Editing a nanobody against the ATP synthase epsilon chain

A phenylalanine on a strand of the Rhodobacterales ATP synthase epsilon chain was the most distinctive residue of this binding site, a lone aromatic ring among aliphatic, polar and charged side chains. The binder was a nanobody (VHH) of 122 residues. All structures and all effects on binding described here came from computation, and none was measured in an experiment.

Target sequence: MQVDVVSPEKLLFSSEAISVEIPGADGDMTAMANHAALITTLRPGILRVVQEKNTNEYVVTGGFAELGEGVSVLAEKAVLKADFDREMFDETVLVAENALESARASSDGIAVDMAAKSLSDFNILGEQLGFK

Starting nanobody sequence: QVQLQESGGGLVQAGGSLRLSCAASGRTDSLLTIGWFRQAPGKEREFVAAVNTIGGSTYNADSVKGRFTISRDNAKNTVSLQMNSLKPEDTAVYYCAAHGGISLREEKFTYWGQGTQVTVSS

Co-folded model of the target and the binder:
Amino acid sequence: MQVDVVSPEKLLFSSEAISVEIPGADGDMTAMANHAALITTLRPGILRVVQEKNTNEYVVTGGFAELGEGVSVLAEKAVLKADFDREMFDETVLVAENALESARASSDGIAVDMAAKSLSDFNILGEQLGFK
Amino acid sequence: QVQLQESGGGLVQAGGSLRLSCAASGRTDSLLTIGWFRQAPGKEREFVAAVNTIGGSTYNADSVKGRFTISRDNAKNTVSLQMNSLKPEDTAVYYCAAHGGISLREEKFTYWGQGTQVTVSS
């Protein structure tokens, strides 16, 4: 199936793949060819594009994935896992901490819950990558 | 149904600037992606830039990064393409396009404008 992974900075992947492991905000999922039509939001995590001989791993911070005959990923930020370093991680966590503070100031309980979950996911990701 | 109308095309000297606008009308609240494609004479149509209507994120082709800026005015249902530092290679018909998904692939775009000519002379 055709898979595209795009960020505002560049096109990171555009080729055929067997499956995509997606860090969905409403639950992690694996998409294969001819998935039922679905658009989902991304949580902070690792997106894995599986090909016959290769697996490409991207750290994503948010955005959307559209599933159907193939997969389109429109990330807020996406970086090859191998290129994602401690400085990038620390900056990303700081942004997430500030977003939570802003959500608390707004008194919007849904926004607070979303920002708190996002920060938790970043911290778990940091542990998985060896930055915590 | 959605209708798209481009404006702002014309003739400009190399190094100059031009601003394209796309006015969307009809059932525009179903659109998730609005953007621009271009087709130079004898070439295939190519992606230029797009904006996501949910989060407002913008996406640019590598060939126009740093020179073109896409923006959206939600109140007027318009999307603009500010084109700076124009080159003769930017000469093309520019199409506004939109669809109800998030893909940037040309074949996913269901609504198209008629196109506006941009000509960049040396």

Residues are numbered sequentially along each chain, rather than by an antibody scheme. In the starting model, the binder's CDR2 placed Ile54 on that ring, target Phe64, and Tyr59 against target Val6, Ser7, Pro8 and Leu74. Framework Lys65 reached target Glu9. In CDR3, Ile102 and Leu104 made nonpolar contacts, Ser103 made hydrogen bonds, and Arg105 paired with target Asp4. Each variant carried a single edit to the binder and was compared with the parent, meaning the best design up to that point.

1. After the edit of arginine 105 to lysine, the binder showed a large loss in predicted affinity relative to the parent. In CDR3, Arg105 had rested against target Gln2 and formed a salt bridge with target Asp4. The lysine variant could not be placed on the target with confidence. Lysine kept the positive charge, so the loss suggested that the site also needed arginine's reach or its flat guanidinium group, which can donate several hydrogen bonds at once.

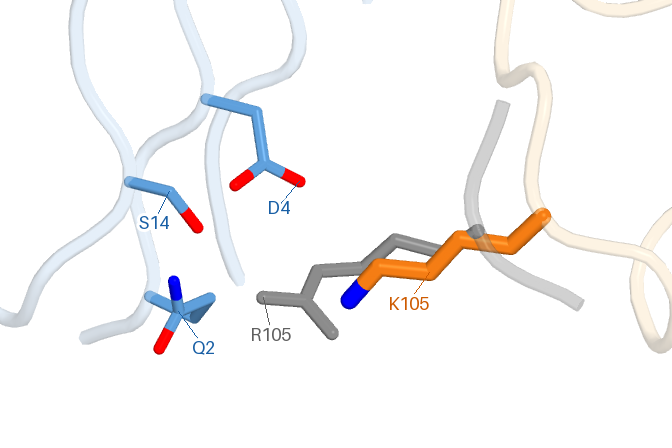
Arginine 105 to lysine beside target Gln2, Asp4 and Ser14, with the old side chain in gray, the new one in orange and the target's residues in blue. Each close-up shows one of several predicted models, with close polar atoms joined by dashes; the text goes by what most predictions agree on, which may be fewer bonds.

2. Versus the parent, the variant changing glycine 101 to serine was predicted to bind worse. This CDR3 glycine had only grazed target Glu66, and with serine the model gave no reliable binding arrangement. So slight a contact did not explain the loss. Glycine permits backbone angles that other residues resist, and it may have helped the loop present the neighboring Ile102.

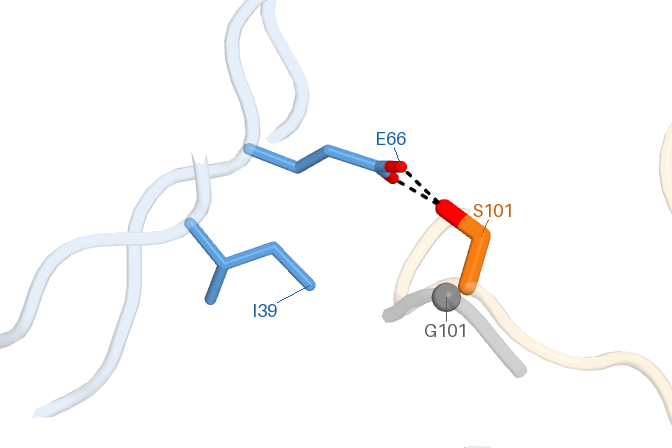
Glycine 101 to serine, with target Ile39 and Glu66.

3. Carrying the edit of isoleucine 54 to glutamate, the nanobody was expected to be a weaker binder than the parent. Ile54 in CDR2 had lain against target Phe64, whereas the glutamate variant had no dependable docked structure. A carboxylate is costly to remove from water, and an aromatic ring probably offered little in return.

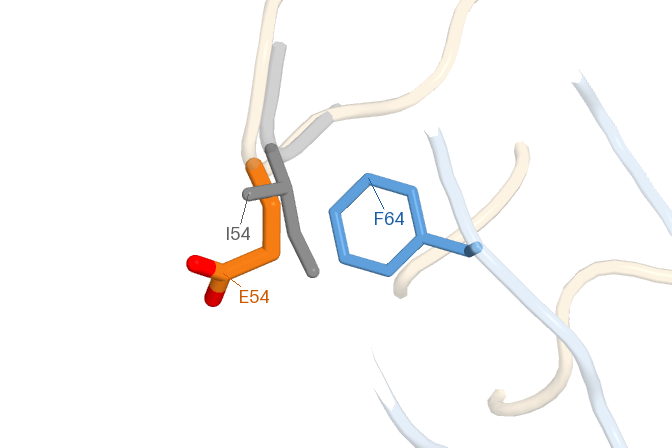
Isoleucine 54 to glutamate, with target Phe64.

4. Predicted affinity following the edit of isoleucine 54 to leucine increased over that of the parent. Leucine packed on target Phe64 as isoleucine had, and binder Asn52 gained a contact with target Leu74. The two side chains are equal in size, but leucine branches one carbon farther from the backbone, which may have let CDR2 settle more snugly. This variant became the parent.

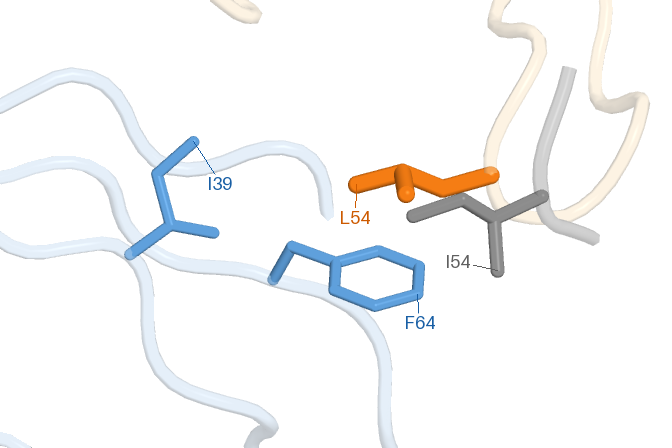
Isoleucine 54 to leucine, with target Ile39 and Phe64.

5. In terms of predicted binding, changing isoleucine 102 to leucine made the binder inferior to the parent. Ile102 in CDR3 had contacted target Phe64, Ala65, Glu66 and Leu74. Leucine kept Phe64, Glu66 and the backbone hydrogen bond to Glu66, but traded Ala65 and Leu74 for target Ile39. Binder Asn52 also lost its contact with Leu74. The swap that had helped at position 54 apparently drew this side chain away from a spot that isoleucine filled well.

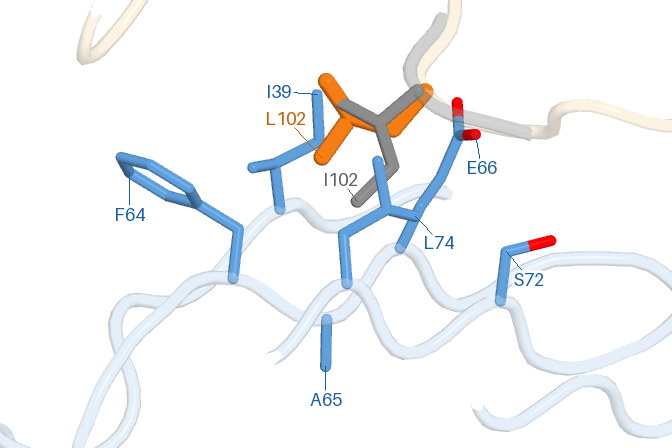
Isoleucine 102 to leucine, with target Ile39, Phe64, Ala65, Glu66, Ser72 and Leu74.

6. With tyrosine 59 changed to serine, the modelled binder bound far worse than the parent. The CDR2 tyrosine had spread across target Val6, Ser7, Pro8 and Leu74, and without it the position of the nanobody became uncertain. Serine retained a hydroxyl but lacked the ring and its reach, so broad coverage of this mostly nonpolar patch was probably what mattered.

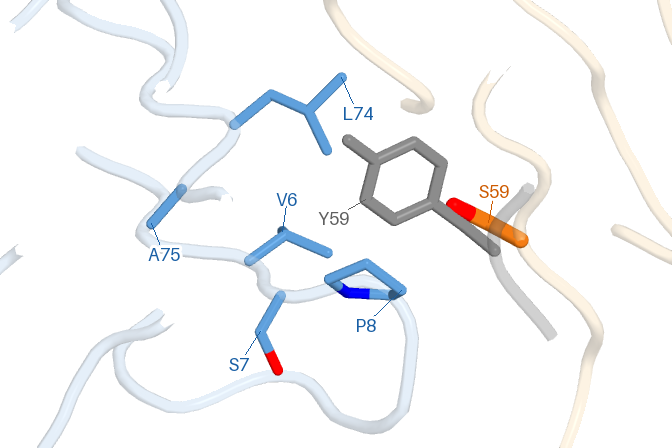
Tyrosine 59 to serine, with target Val6, Ser7, Pro8, Leu74 and Ala75.

7. The edit of arginine 105 to glutamine brought a large loss in computed affinity relative to the parent. Where arginine had met target Gln2 and Asp4, the glutamine variant yielded no trustworthy complex. Glutamine can form hydrogen bonds, but it is shorter and cannot make a salt bridge. Together with the lysine variant, this suggested that neither charge nor polarity alone could stand in for arginine.

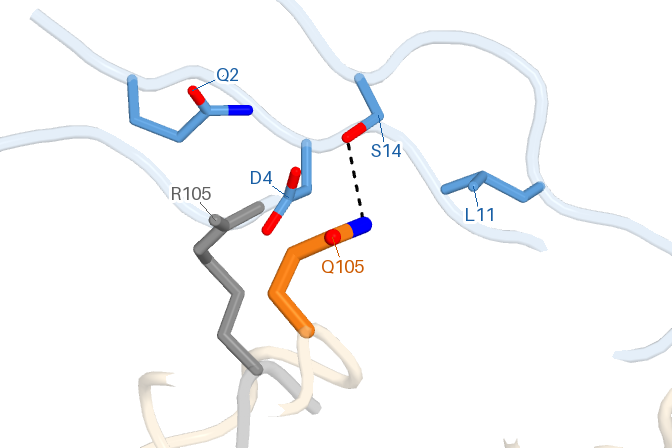
Arginine 105 to glutamine, with target Gln2, Asp4, Leu11 and Ser14.

8. Against the parent, the variant changing leucine 32 to valine was expected to bind less well. Leu32 in CDR1 had just brushed target Ile39, and the shorter valine made no consistent contact with the target. Losing that marginal touch may have contributed, although leucine could also have supported the binder's own loops.

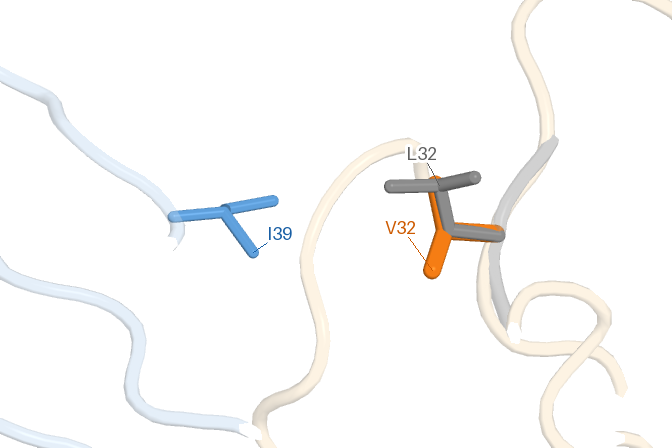
Leucine 32 to valine, with target Ile39.

9. Carrying the edit of asparagine 52 to phenylalanine, the nanobody was predicted to be a stronger binder than the parent. Both residues at this CDR2 position contacted target Leu74, but a hydrophobic ring was presumably a better partner for leucine than a polar amide. The surroundings shifted too: binder Tyr59 left target Ser7 and Leu74 and picked up Lys10, while binder Leu104 gained target Val6. The new parent carried Phe52 and Leu54.

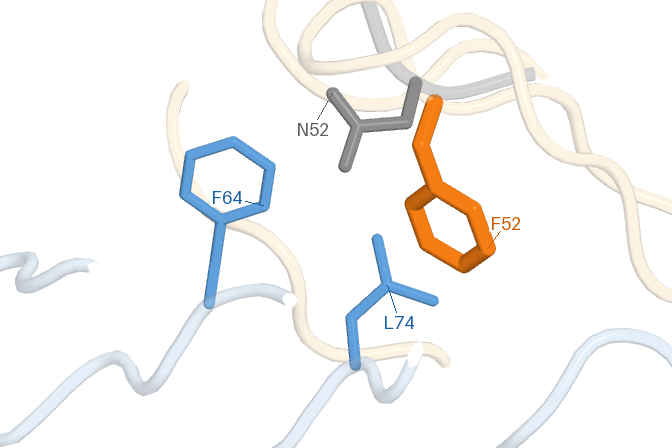
Asparagine 52 to phenylalanine, with target Phe64 and Leu74.

10. Computed affinity following the edit of leucine 104 to serine fell far below that of the parent. Leu104 in CDR3 had sat against target Val6, and the serine variant settled into no convincing position. A small polar side chain likely left that nonpolar surface poorly covered, and it may also have loosened the loop.

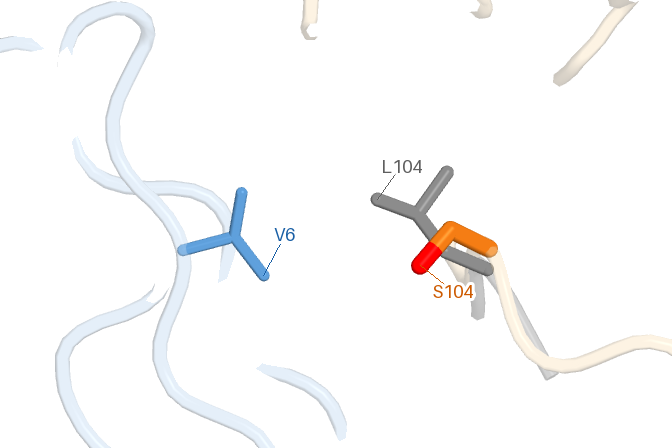
Leucine 104 to serine, with the variant laid onto the parent's pose and target Val6 drawn.

11. In predicted binding, changing leucine 54 to phenylalanine left the binder far inferior to the parent. The new ring still packed on target Phe64, so the contacts did not account for the drop. Pairing aromatic rings can be favorable, but this position may have had room only for a smaller, more flexible side chain.

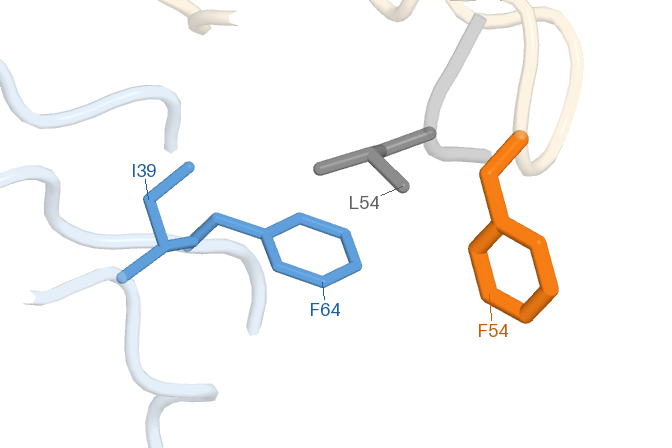
Leucine 54 to phenylalanine, with target Ile39 and Phe64.

12. With serine 103 changed to threonine, the binder was computed to bind worse than the parent. By this stage, Ser103 in CDR3 only skimmed target Asp4, Glu66 and Ser72. Threonine made a backbone hydrogen bond to Glu66 and a hydrogen bond to Ser72. Binder Ile102 gained target Leu74, and binder Tyr59 exchanged target Lys10 for Ser7. These apparent gains left the outcome unexplained, a reminder that added hydrogen bonds need not improve a design.

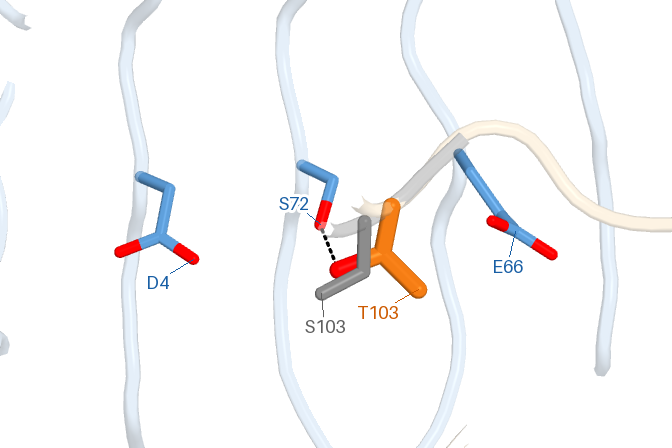
Serine 103 to threonine, with target Asp4, Glu66 and Ser72.

13. After the edit of glycine 55 to leucine, the binder showed a gain in predicted affinity over the parent. Glycine had hardly reached target Phe64, whereas leucine lay against target Phe64, Leu74 and Glu76. Elsewhere in CDR2, Phe52 gained target Val6, Ser57 met target Pro8, and Thr58 formed a backbone-to-backbone hydrogen bond with target Glu9. In CDR3, Leu104 left Val6 and Arg105 lost its packing on target Asp4. Filling vacant space on a hydrophobic surface apparently outweighed those losses, and Leu55 joined Phe52 and Leu54 in the parent.

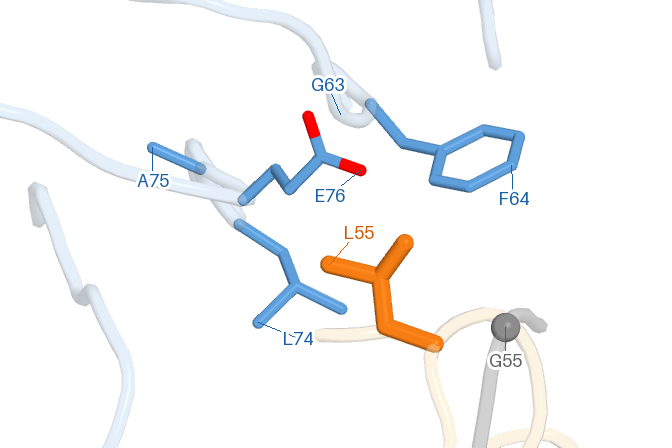
Glycine 55 to leucine, with target Gly63, Phe64, Leu74, Ala75 and Glu76.

14. Compared with the parent, the variant changing leucine 55 to asparagine bound worse in the prediction. Asparagine kept target Phe64 but lost Leu74 and Glu76. Binder Phe52 left target Val6, Ser57 left target Pro8, and Thr58 lost a hydrogen bond to target Glu9, although binder Leu104 regained Val6. Much of the previous change was thus undone. Asparagine resembles leucine in shape, so nonpolar character was probably what the position rewarded.

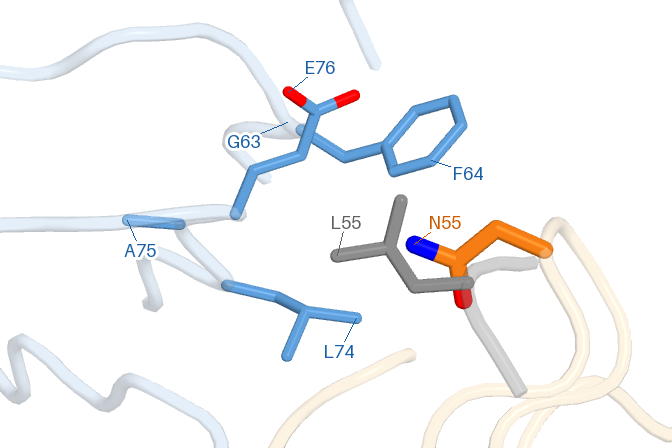
Leucine 55 to asparagine, with target Gly63, Phe64, Leu74, Ala75 and Glu76.

15. Carrying the edit of leucine 54 to asparagine, the nanobody was expected to be a much weaker binder than the parent. Asparagine scarcely touched target Phe64. Binder Phe52 shifted from target Val6 to Phe64, and binder Tyr59 gained target Ser7 and Pro8, while binder Leu55 lost target Glu76 and Ser57 lost Pro8. With the earlier results for isoleucine, glutamate and phenylalanine, this pointed to a position that needed both hydrophobicity and a particular shape.

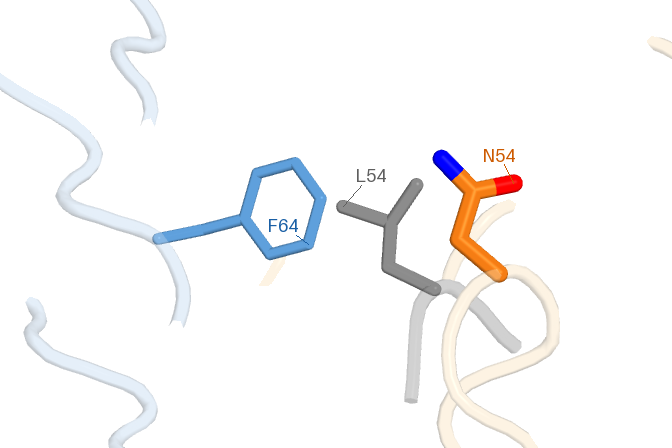
Leucine 54 to asparagine, with target Phe64.

The best design overall was variant 13, which combined asparagine 52 to phenylalanine, isoleucine 54 to leucine and glycine 55 to leucine. It was predicted to bind far better than the starting nanobody, and its interface was modelled with confidence.

Final nanobody sequence: QVQLQESGGGLVQAGGSLRLSCAASGRTDSLLTIGWFRQAPGKEREFVAAVFTLLGSTYNADSVKGRFTISRDNAKNTVSLQMNSLKPEDTAVYYCAAHGGISLREEKFTYWGQGTQVTVSS

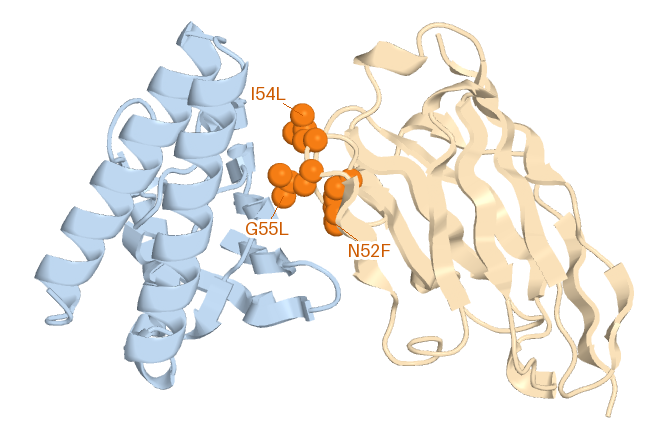
The whole final complex, with the target in pale blue, the binder in pale orange and the side chains that differ from the start as orange spheres.

For this target, the predictions favored hydrophobic coverage of its Phe64, Leu74 and Val6. In the binder's CDR2, that meant phenylalanine at 52, leucines at 54 and 55, and the broad ring of Tyr59, which ended up against target Val6, Glu9, Lys10 and Leu11. In CDR3, they favored isoleucine at 102 and leucine at 104, although Leu104 was not among the main contacts of the final model.

Around this core, they favored arginine at binder position 105, finally salt-bridged to target Asp4 and hydrogen-bonded to target Gln2 and Ser14. Binder Thr58 and Asn60 also hydrogen-bonded to target Glu9, and binder Lys108 paired with target Glu69, but no edit tested those positions. The predictions disfavored polar replacements at binder positions 54, 55, 59 and 104, an aromatic ring at 54, a shorter side chain at 32, and added bulk at Gly101 or Ser103. Even conservative swaps, such as leucine at 102 or lysine at 105, lowered predicted affinity.